# A minibinder on a Blastocystis PRELI/MSF1 domain

The starting design was a 72-residue minibinder that laid a helix and several strands against a PRELI/MSF1 domain-containing protein from Blastocystis.

Target sequence: MKDSEFVHEYDGDWRHVTTSFWKKYWHPMCSQSRALVLSRSIDSEGRLVTKRLHVIYQDIPAFVKAIIGDVVTYAGEESIVDPKTQTLTLRTKNLSLNCFATVDELCVYKPSATDPSKTEYSKKLNVQGGLSGLLNLKLENWFISTDNQNRSKGINVMNEILGDFSRAFIPLNPSTN

Starting binder: SPNEVEFDLEKNPEVAAGVERKAKEHGLQPGKTVVLAREPIADEIDVVVILSRTEDGKLRVRLRLVPSNEPN

The predicted pose of the binder on its target:
């Protein structure tokens, strides 16, 4: 079993960042996966609860691909927007290929403690291999390494979306300088 | 065996479906074996993905760890 943790600060307030978050998986740079909304509701505490299915086209280890070929894989996500605490929480778990590994991801967006114009993003990843010995170690390291490699892409996509929104809110006749 | 893992295809339908497609692609006949892949996983150690069909037609898939300088 392997764990990793990652923290990043986005240049945008919590409302702006969490509004922009919903565009991430439809961004042209994210062509290898799609997120489908299964349900959306308001709970008894006034929180927005969204359940999504992630459809993933090309994100499996090479030796797994050798056994089963190119397959579409699925992950289940539950997200909670709590406006009282200004917190977006997302928990994602793979629904496919659990005999190889279970990958459990927790993402949190909340206002930066030091700068309210910015948003803190944190991600915790837990990987439990379903095999044994060196195979489990290789699988668990593969998922952690793949997550590390994809972090810059995810950050860059979010920053691009945030940049587009920031330009859209600039007045039509801004004073230059 | 600590150097080999075999999947229970009855308990793993996702793997069984993929394995059946691979067997068809390779024209795998009863009593025959094919190596689907060989990948490095550590210094001087490879994982070998082995697909076989028993004489009675059942498919078996195994992952074997072998020294990189040795044949499958």
């Amino acid at each position: 079993m392997k764990d990793s943790e990652f923290v990043h600060e986005y240049d945008g307030d919590w409302r702006h960042v969490t509004t922009s978050f919903w565009k991430k998986y439809w961004h042209p740079m994210c062509s290898q996966s799609r997120a489908l909304v299964l349900s959306r509701s308001i709970d008894s505490e006034g929180r927005l609860v969204t359940k999504r299915l992630h459809v993933i086209y090309q994100d499996i280890p090479a030796f797994v691909k050798a056994i089963i070929g190119d397959v579409v894989t699925y992950a289940g996500e539950e997200s909670i927007v709590d406006p009282k605490t200004q917190t977006l929480t997302l928990r994602t778990k793979n629904l496919s290929l659990n005999c190889f590994a279970t990958v459990d991801e927790l993402c949190v967006y909340k206002p930066s403690a030091t700068d309210p114009s910015k948003t803190e993003y944190s991600k915790k990843l837990n990987v439990q291999g379903g095999l044994s010995g060196l195979l489990n170690l290789k699988l668990e390291n593969w998922f952690i390494s793949t997550d590390n490699q994809n972090r810059s892409k995810g950050i860059n996509v979010m920053n691009e979306i945030l940049g587009d929104f920031s330009r859209a809110f600039i007045p039509l006749n801004p004073s230059t300088n | 065996s600590p150097n080999e893992v075999e999947f229970d295809l009855e308990k793993n339908p996702e793997v069984a479906a993929g394995v059946e497609r691979k067997a068809k692609e390779h024209g795998l006949q009863p009593g025959k074996t094919v190596v689907l892949a060989r990948e490095p996983i550590a210094d001087e150690i490879d994982v070998v993905v082995i697909l076989s069909r028993t004489e009675d037609g059942k498919l078996r898939v195994r992952l074997r760890l072998v020294p990189s300088n040795e044949p499958n």

The binder's V47, V49, V61, L63 and L65 covered a hydrophobic surface formed by target F63, I67, L134 and L135. Binder F7 and V15 met target F100, and binder R21 hydrogen-bonded to the backbone of target I68.

All structures here were computed, and every binding outcome is a prediction from a modelled interface, not a measurement. Each mutant was built on, and compared with, the best design so far, called the reference. Substitutions came in threes, so none could be credited alone.

## The central strand and the helix

With F to V at position 7, K to L at 22 and L to M at 63, the binder's predicted affinity held about steady. The smaller V7 kept target F100 but lost L131, which the flexible M63 now reached. L22 lay against target I67 as lysine had, while binder R21 lost its hydrogen bond. Gains and losses seemed to cancel, and the starting design remained the reference.

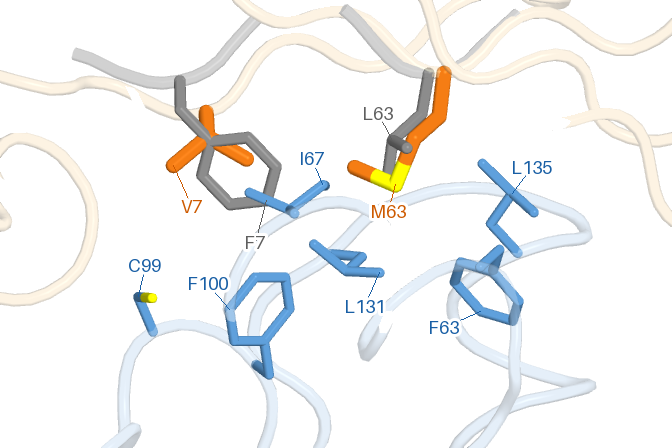
L to M at position 63 and F to V at 7, with old side chains gray, new ones orange, and target residues including F63, F100 and L131 blue. The close-ups each come from a single predicted structure, whose polar contacts are dashed; the text goes by what most predictions agree on, which may be fewer bonds.

Bearing K to R at position 22, L to F at 63 and N to D at 69, the binder was predicted to bind more strongly. R22 hydrogen-bonded to the backbone of target A66 and rested against I68. Binder F63 kept leucine's partners, target F63, I67 and L135, perhaps filling the space more fully. D69 made no lasting contact, but binder V19, L36 and E39 joined the interface. All three substitutions were carried into the new reference.

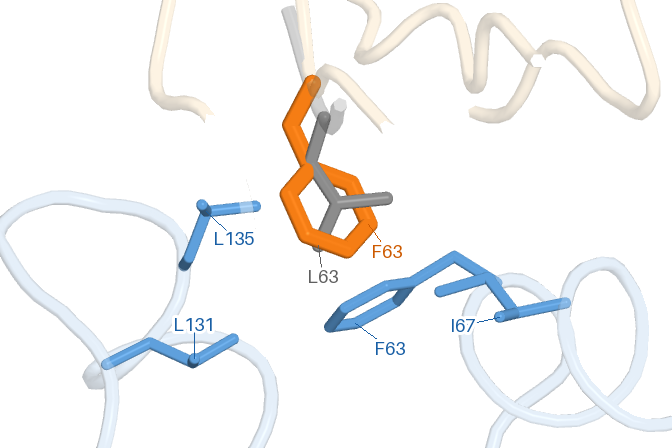
L to F at position 63, with target F63, I67, L131 and L135.

## The loop and the interface rim

N to Y at position 12, V to Y at 15 and E to Y at 39 yielded a far weaker predicted grip. Y12 still touched target C99, but Y15 traded F100 for L97 and C99. Y39 lost glutamate's hydrogen bond to the target F63 backbone, and binder F7 left target L131. The bulky rings may have disturbed the fit around target F100. The mutant was discarded.

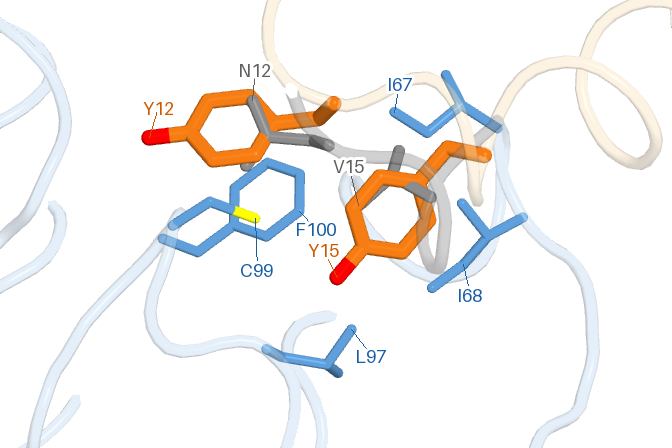
V to Y at position 15 and N to Y at 12, with target L97, C99 and F100.

When the binder carried F to Y at position 7, E to L at 14 and P to D at 40, its computed affinity fell sharply. No reliable pose emerged, so only the old contacts offered clues. F7 had nestled among target C99, F100 and L131, where a hydroxyl might lack a partner. E14 had only grazed the target, while P40 had made a backbone hydrogen bond to target K138. The reference stood.

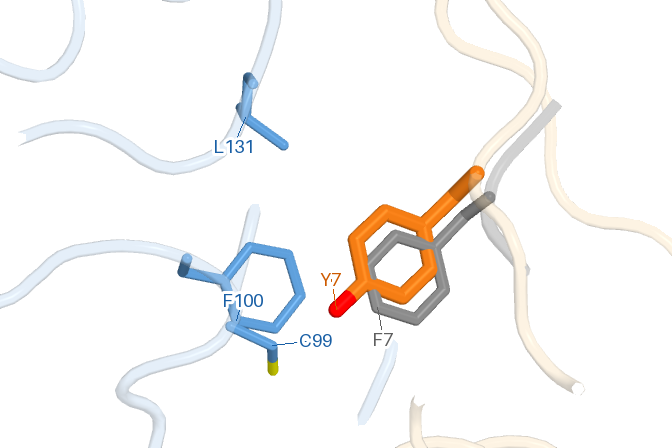
F to Y at position 7, with target C99, F100 and L131.

## Against the target's helices

Bearing E to F at position 14, R to Y at 22 and I to Y at 41, the binder was expected to bind much less strongly. Its placement became uncertain. Tyrosine probably could not reproduce R22's bond to target A66, and may have been too large for I41's place against target L134, L135 and K138. None was kept.

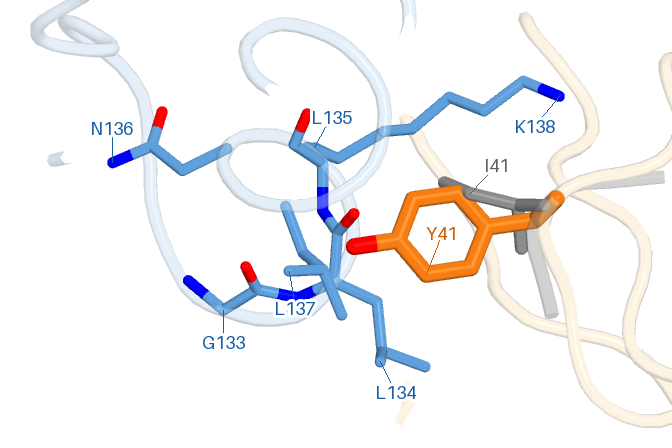
I to Y at position 41, laid onto the reference pose, with target L134, L135 and K138.

R to D at position 21, R to M at 22 and A to I at 37 gave a far looser predicted hold. The model found no convincing arrangement. A37 had merely brushed target A66, but the arginines had bonded to the backbone of target I68 and A66. Neither aspartate nor methionine can donate a side-chain hydrogen bond to a carbonyl, a plausible reason for the loss. The reference was unchanged.

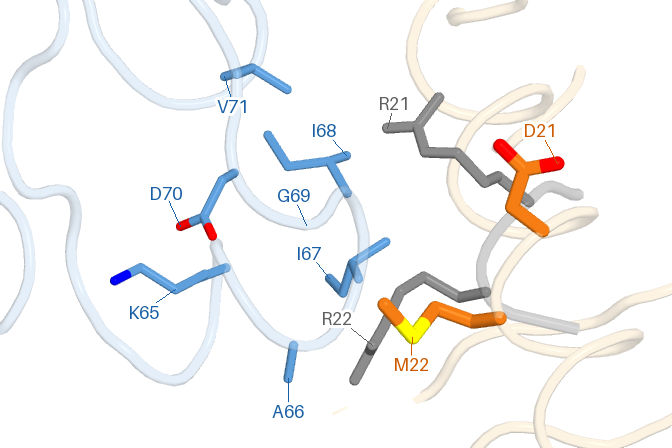
R to M at position 22 and R to D at 21, with target A66, I67 and I68.

With E to H at position 14, L to F at 36 and E to R at 39, predicted affinity rose. The substituted residues did little to explain it: H14 had no steady partner, F36 only skimmed target A66, and R39 lay on target A62 and F63 without glutamate's hydrogen bond. Binder I41 shifted from target L134 toward F63 and W142, and binder V47 gained target F63. That repacking may have helped, although similar contacts had appeared in the much weaker triple-tyrosine mutant. This design became the reference.

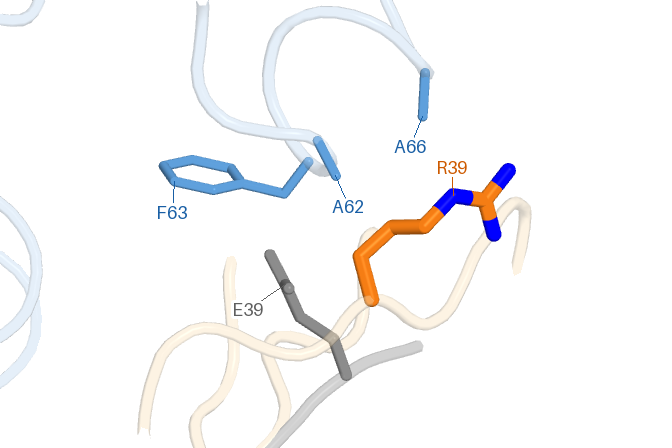
E to R at position 39, with target A62, F63 and A66.

Bearing V to L at position 5, R to K at 21 and R to K at 22, the binder was predicted to bind far more weakly. Conservative as these looked, no dependable pose remained. Leucine may have crowded target L135, and lysine has less reach and fewer hydrogen-bond donors than arginine. Yet the starting design had docked with K22, so that substitution was an incomplete explanation. The mutant was dropped.

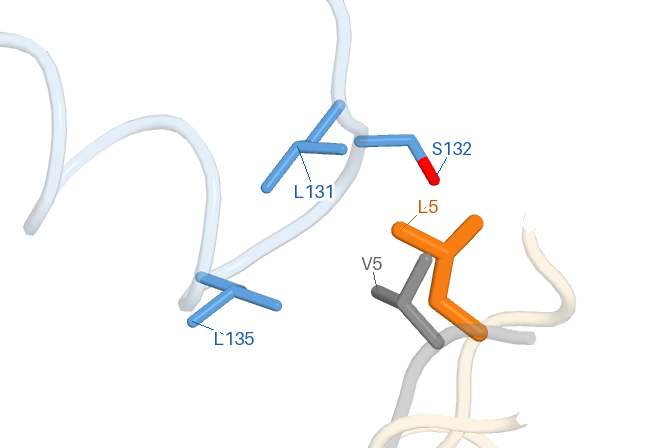
V to L at position 5, with target L131, S132 and L135.

## The hydrophobic core and its borders

N to D at position 3, R to F at 22 and F to Y at 63 greatly weakened the modelled grip. The binder could not be placed with confidence. N3 had been peripheral, but binder F63 had sat among target F63, I67, F100 and L135, where burying a hydroxyl could be costly. F22 also lacked arginine's hydrogen-bonding group. Nothing was carried forward.

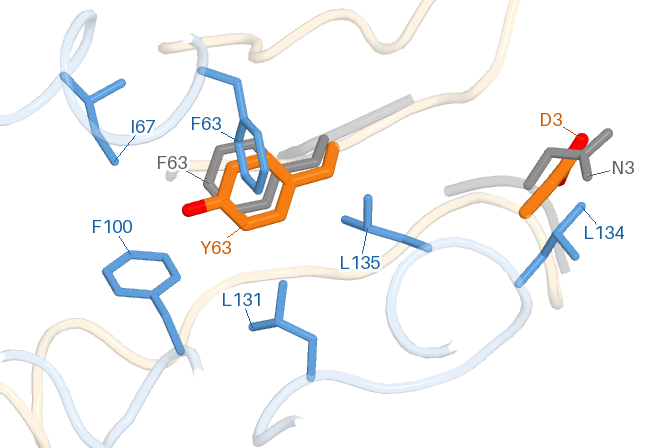
F to Y at position 63 and N to D at 3, laid onto the reference pose, with target F63, I67, L134 and L135.

When the binder carried F to L at position 7, I to L at 41 and V to T at 49, its expected affinity dropped steeply. The complex was left undefined. Since valine had been tolerated at 7, the lost ring seemed insufficient cause. L41 may have fitted target F63, K138 and W142 poorly, and T49 would have brought a polar group to target I67. The reference stayed.

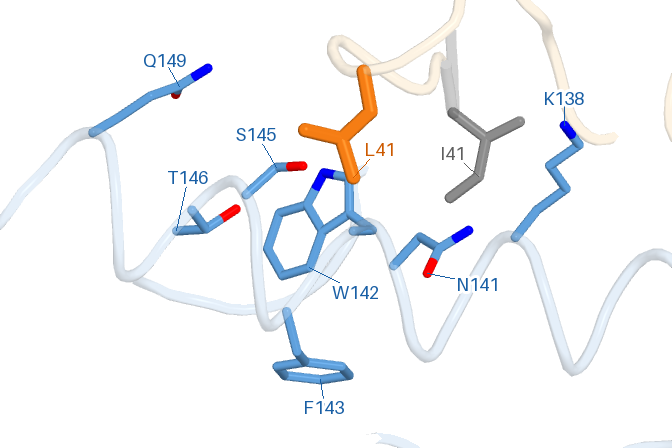
I to L at position 41, laid onto the reference pose, with target K138 and W142.

Bearing R to I at position 22, F to W at 36 and A to Q at 42, the binder was computed to bind much less tightly. No trustworthy pose resulted. Isoleucine could not bond to target A66, and the other substitutions added bulk where the binder had just grazed target A66 and K138, possibly causing crowding. These too were set aside.

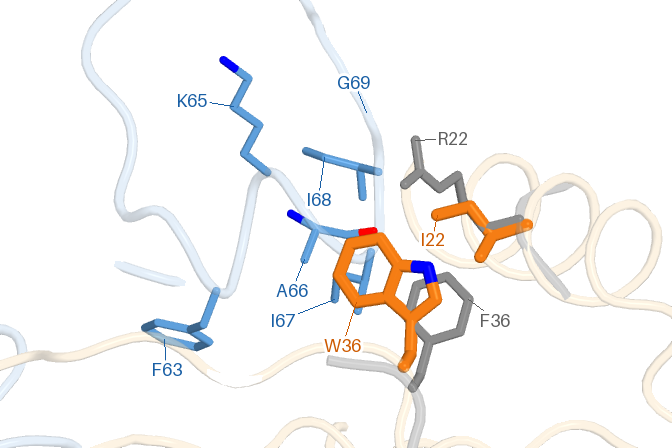
R to I at position 22 and F to W at 36, laid onto the reference pose, with target A66 and I67.

V to F at position 15, R to Y at 22 and V to F at 49 yielded a far feebler predicted grip. Docking was again uncertain. The valines had fitted against target F100 and I67, respectively, and rings there may have held the surfaces apart, compounding the loss of R22. The mutant was not retained.

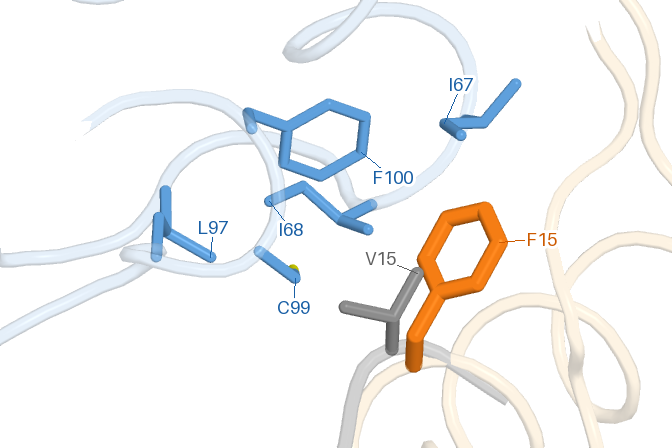
V to F at position 15, laid onto the reference pose, with target I67, C99 and F100.

With P to R at position 2, V to D at 15 and F to L at 63, modelled affinity fell a long way. The model settled on no clear pose. P2 had scarcely met the target, and leucine at 63 had served in the starting design. The likeliest cause was D15, a charge where valine had touched target F100. The reference held.

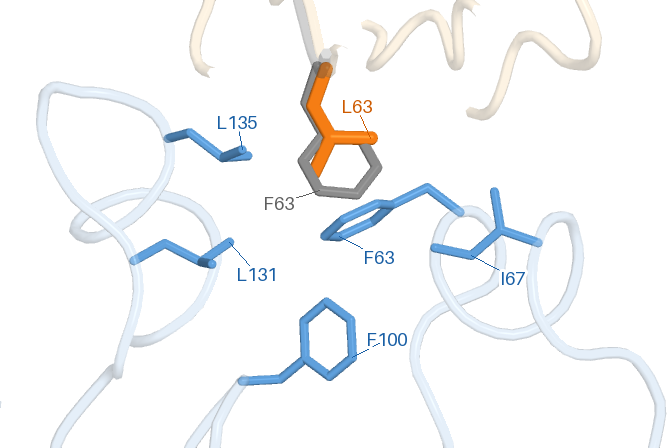
F to L at position 63, laid onto the reference pose, with target F63, I67, F100 and L135.

Bearing R to Q at position 22, F to Y at 63 and L to F at 65, the binder was predicted to bind far less strongly. Its position was unresolved. Glutamine may have been too short to reach target A66, Y63 again brought a hydroxyl to the core, and F65 may have overfilled leucine's place on target L134 and L135. None was adopted.

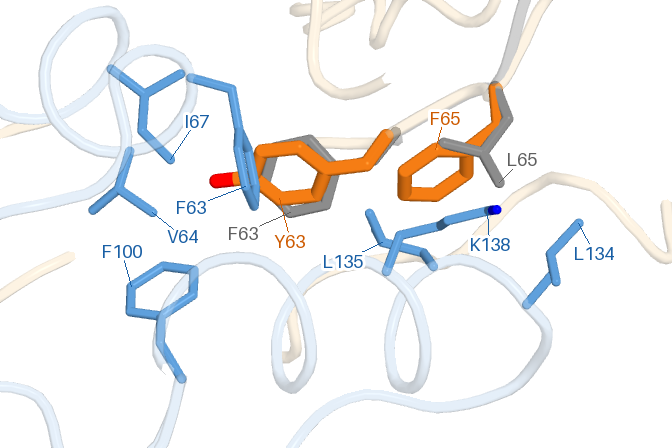
F to Y at position 63 and L to F at 65, laid onto the reference pose, with target F63, L134 and L135.

F to D at position 7, V to E at 19 and V to N at 49 left the predicted hold much weaker. No credible complex formed. F7 had covered target C99, F100 and L131, and both valines had touched target I67. Polar replacements would presumably shed water there without gaining partners. The reference was kept.

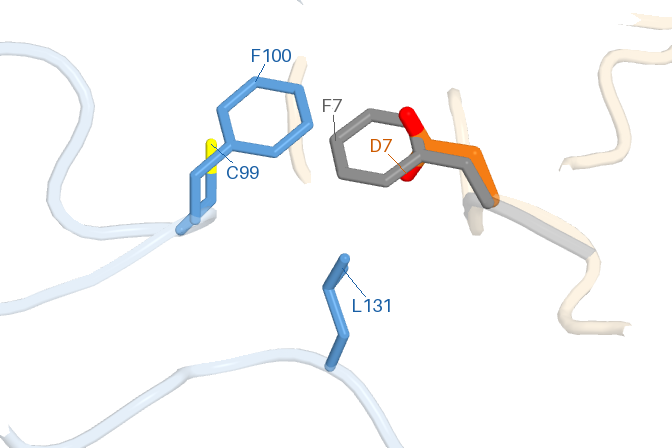
F to D at position 7, laid onto the reference pose, with target C99, F100 and L131.

When the binder carried R to F at position 22, A to M at 42 and V to Q at 47, computed affinity declined sharply. The pose was unreliable. F22 could not make the bond to target A66, M42 added bulk near target K138, and Q47 put an amide where valine had met target F63, probably a poor match. The mutant went no further.

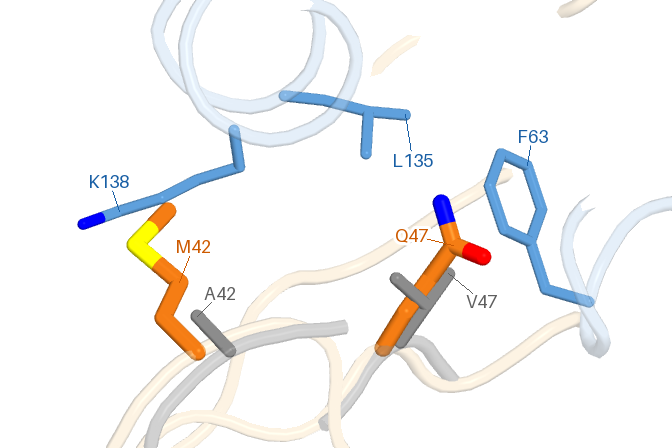
V to Q at position 47 and A to M at 42, laid onto the reference pose, with target F63, L135 and K138.

Bearing V to A at position 19, R to E at 39 and F to L at 63, the binder was predicted to bind with about the same strength. A19 only brushed target I67 and I68, and L63 kept target F63 and L135 but lost I67 and F100. E39 lay on target A62 and F63 as arginine had, suggesting that charge mattered little there. New contacts from binder R22 to target G69 and binder I41 to target L139 may have compensated. The reference was not replaced.

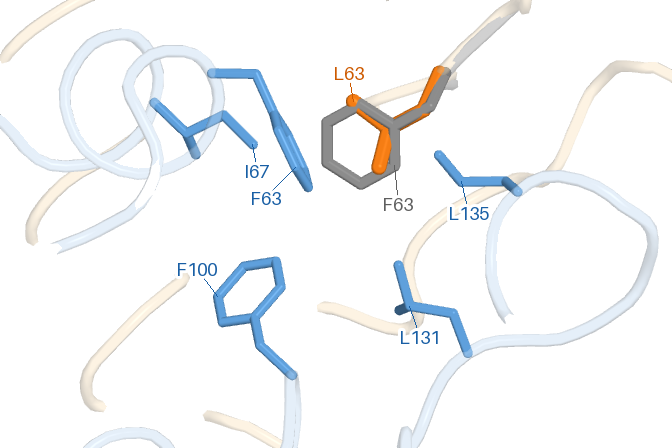
F to L at position 63, with target F63, I67, F100 and L135.

## What the target wants

The best design carried H14, R22, F36, R39, F63 and D69. It had a confidently modelled interface and was predicted to bind far better than the start.

Final binder: SPNEVEFDLEKNPHVAAGVERRAKEHGLQPGKTVVFARRPIADEIDVVVILSRTEDGKLRVRFRLVPSDEPN

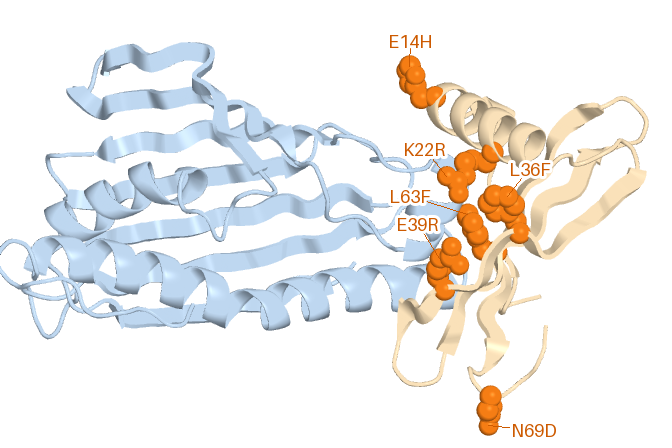
The final complex, with the target pale blue, the binder pale orange and side chains that differ from the start as orange spheres.

The predictions favored close-fitting nonpolar cover over target F63, I67, F100 and L135. On the binder, this meant phenylalanine at 7 and 63, although smaller hydrophobic residues were tolerated in some combinations. It also meant compact valines at 5, 15, 19, 47 and 49, leucine at 65, and isoleucine at 41 against target F63, K138 and W142.

At the edge, they favored arginines at binder positions 21 and 22, bonding to the backbone of target I68 and A66, while position 39 accepted either charge. They disfavored combinations that put polar groups at 7, 15, 47, 49 or 63, or aromatic rings at 15, 22, 41, 49 or 65.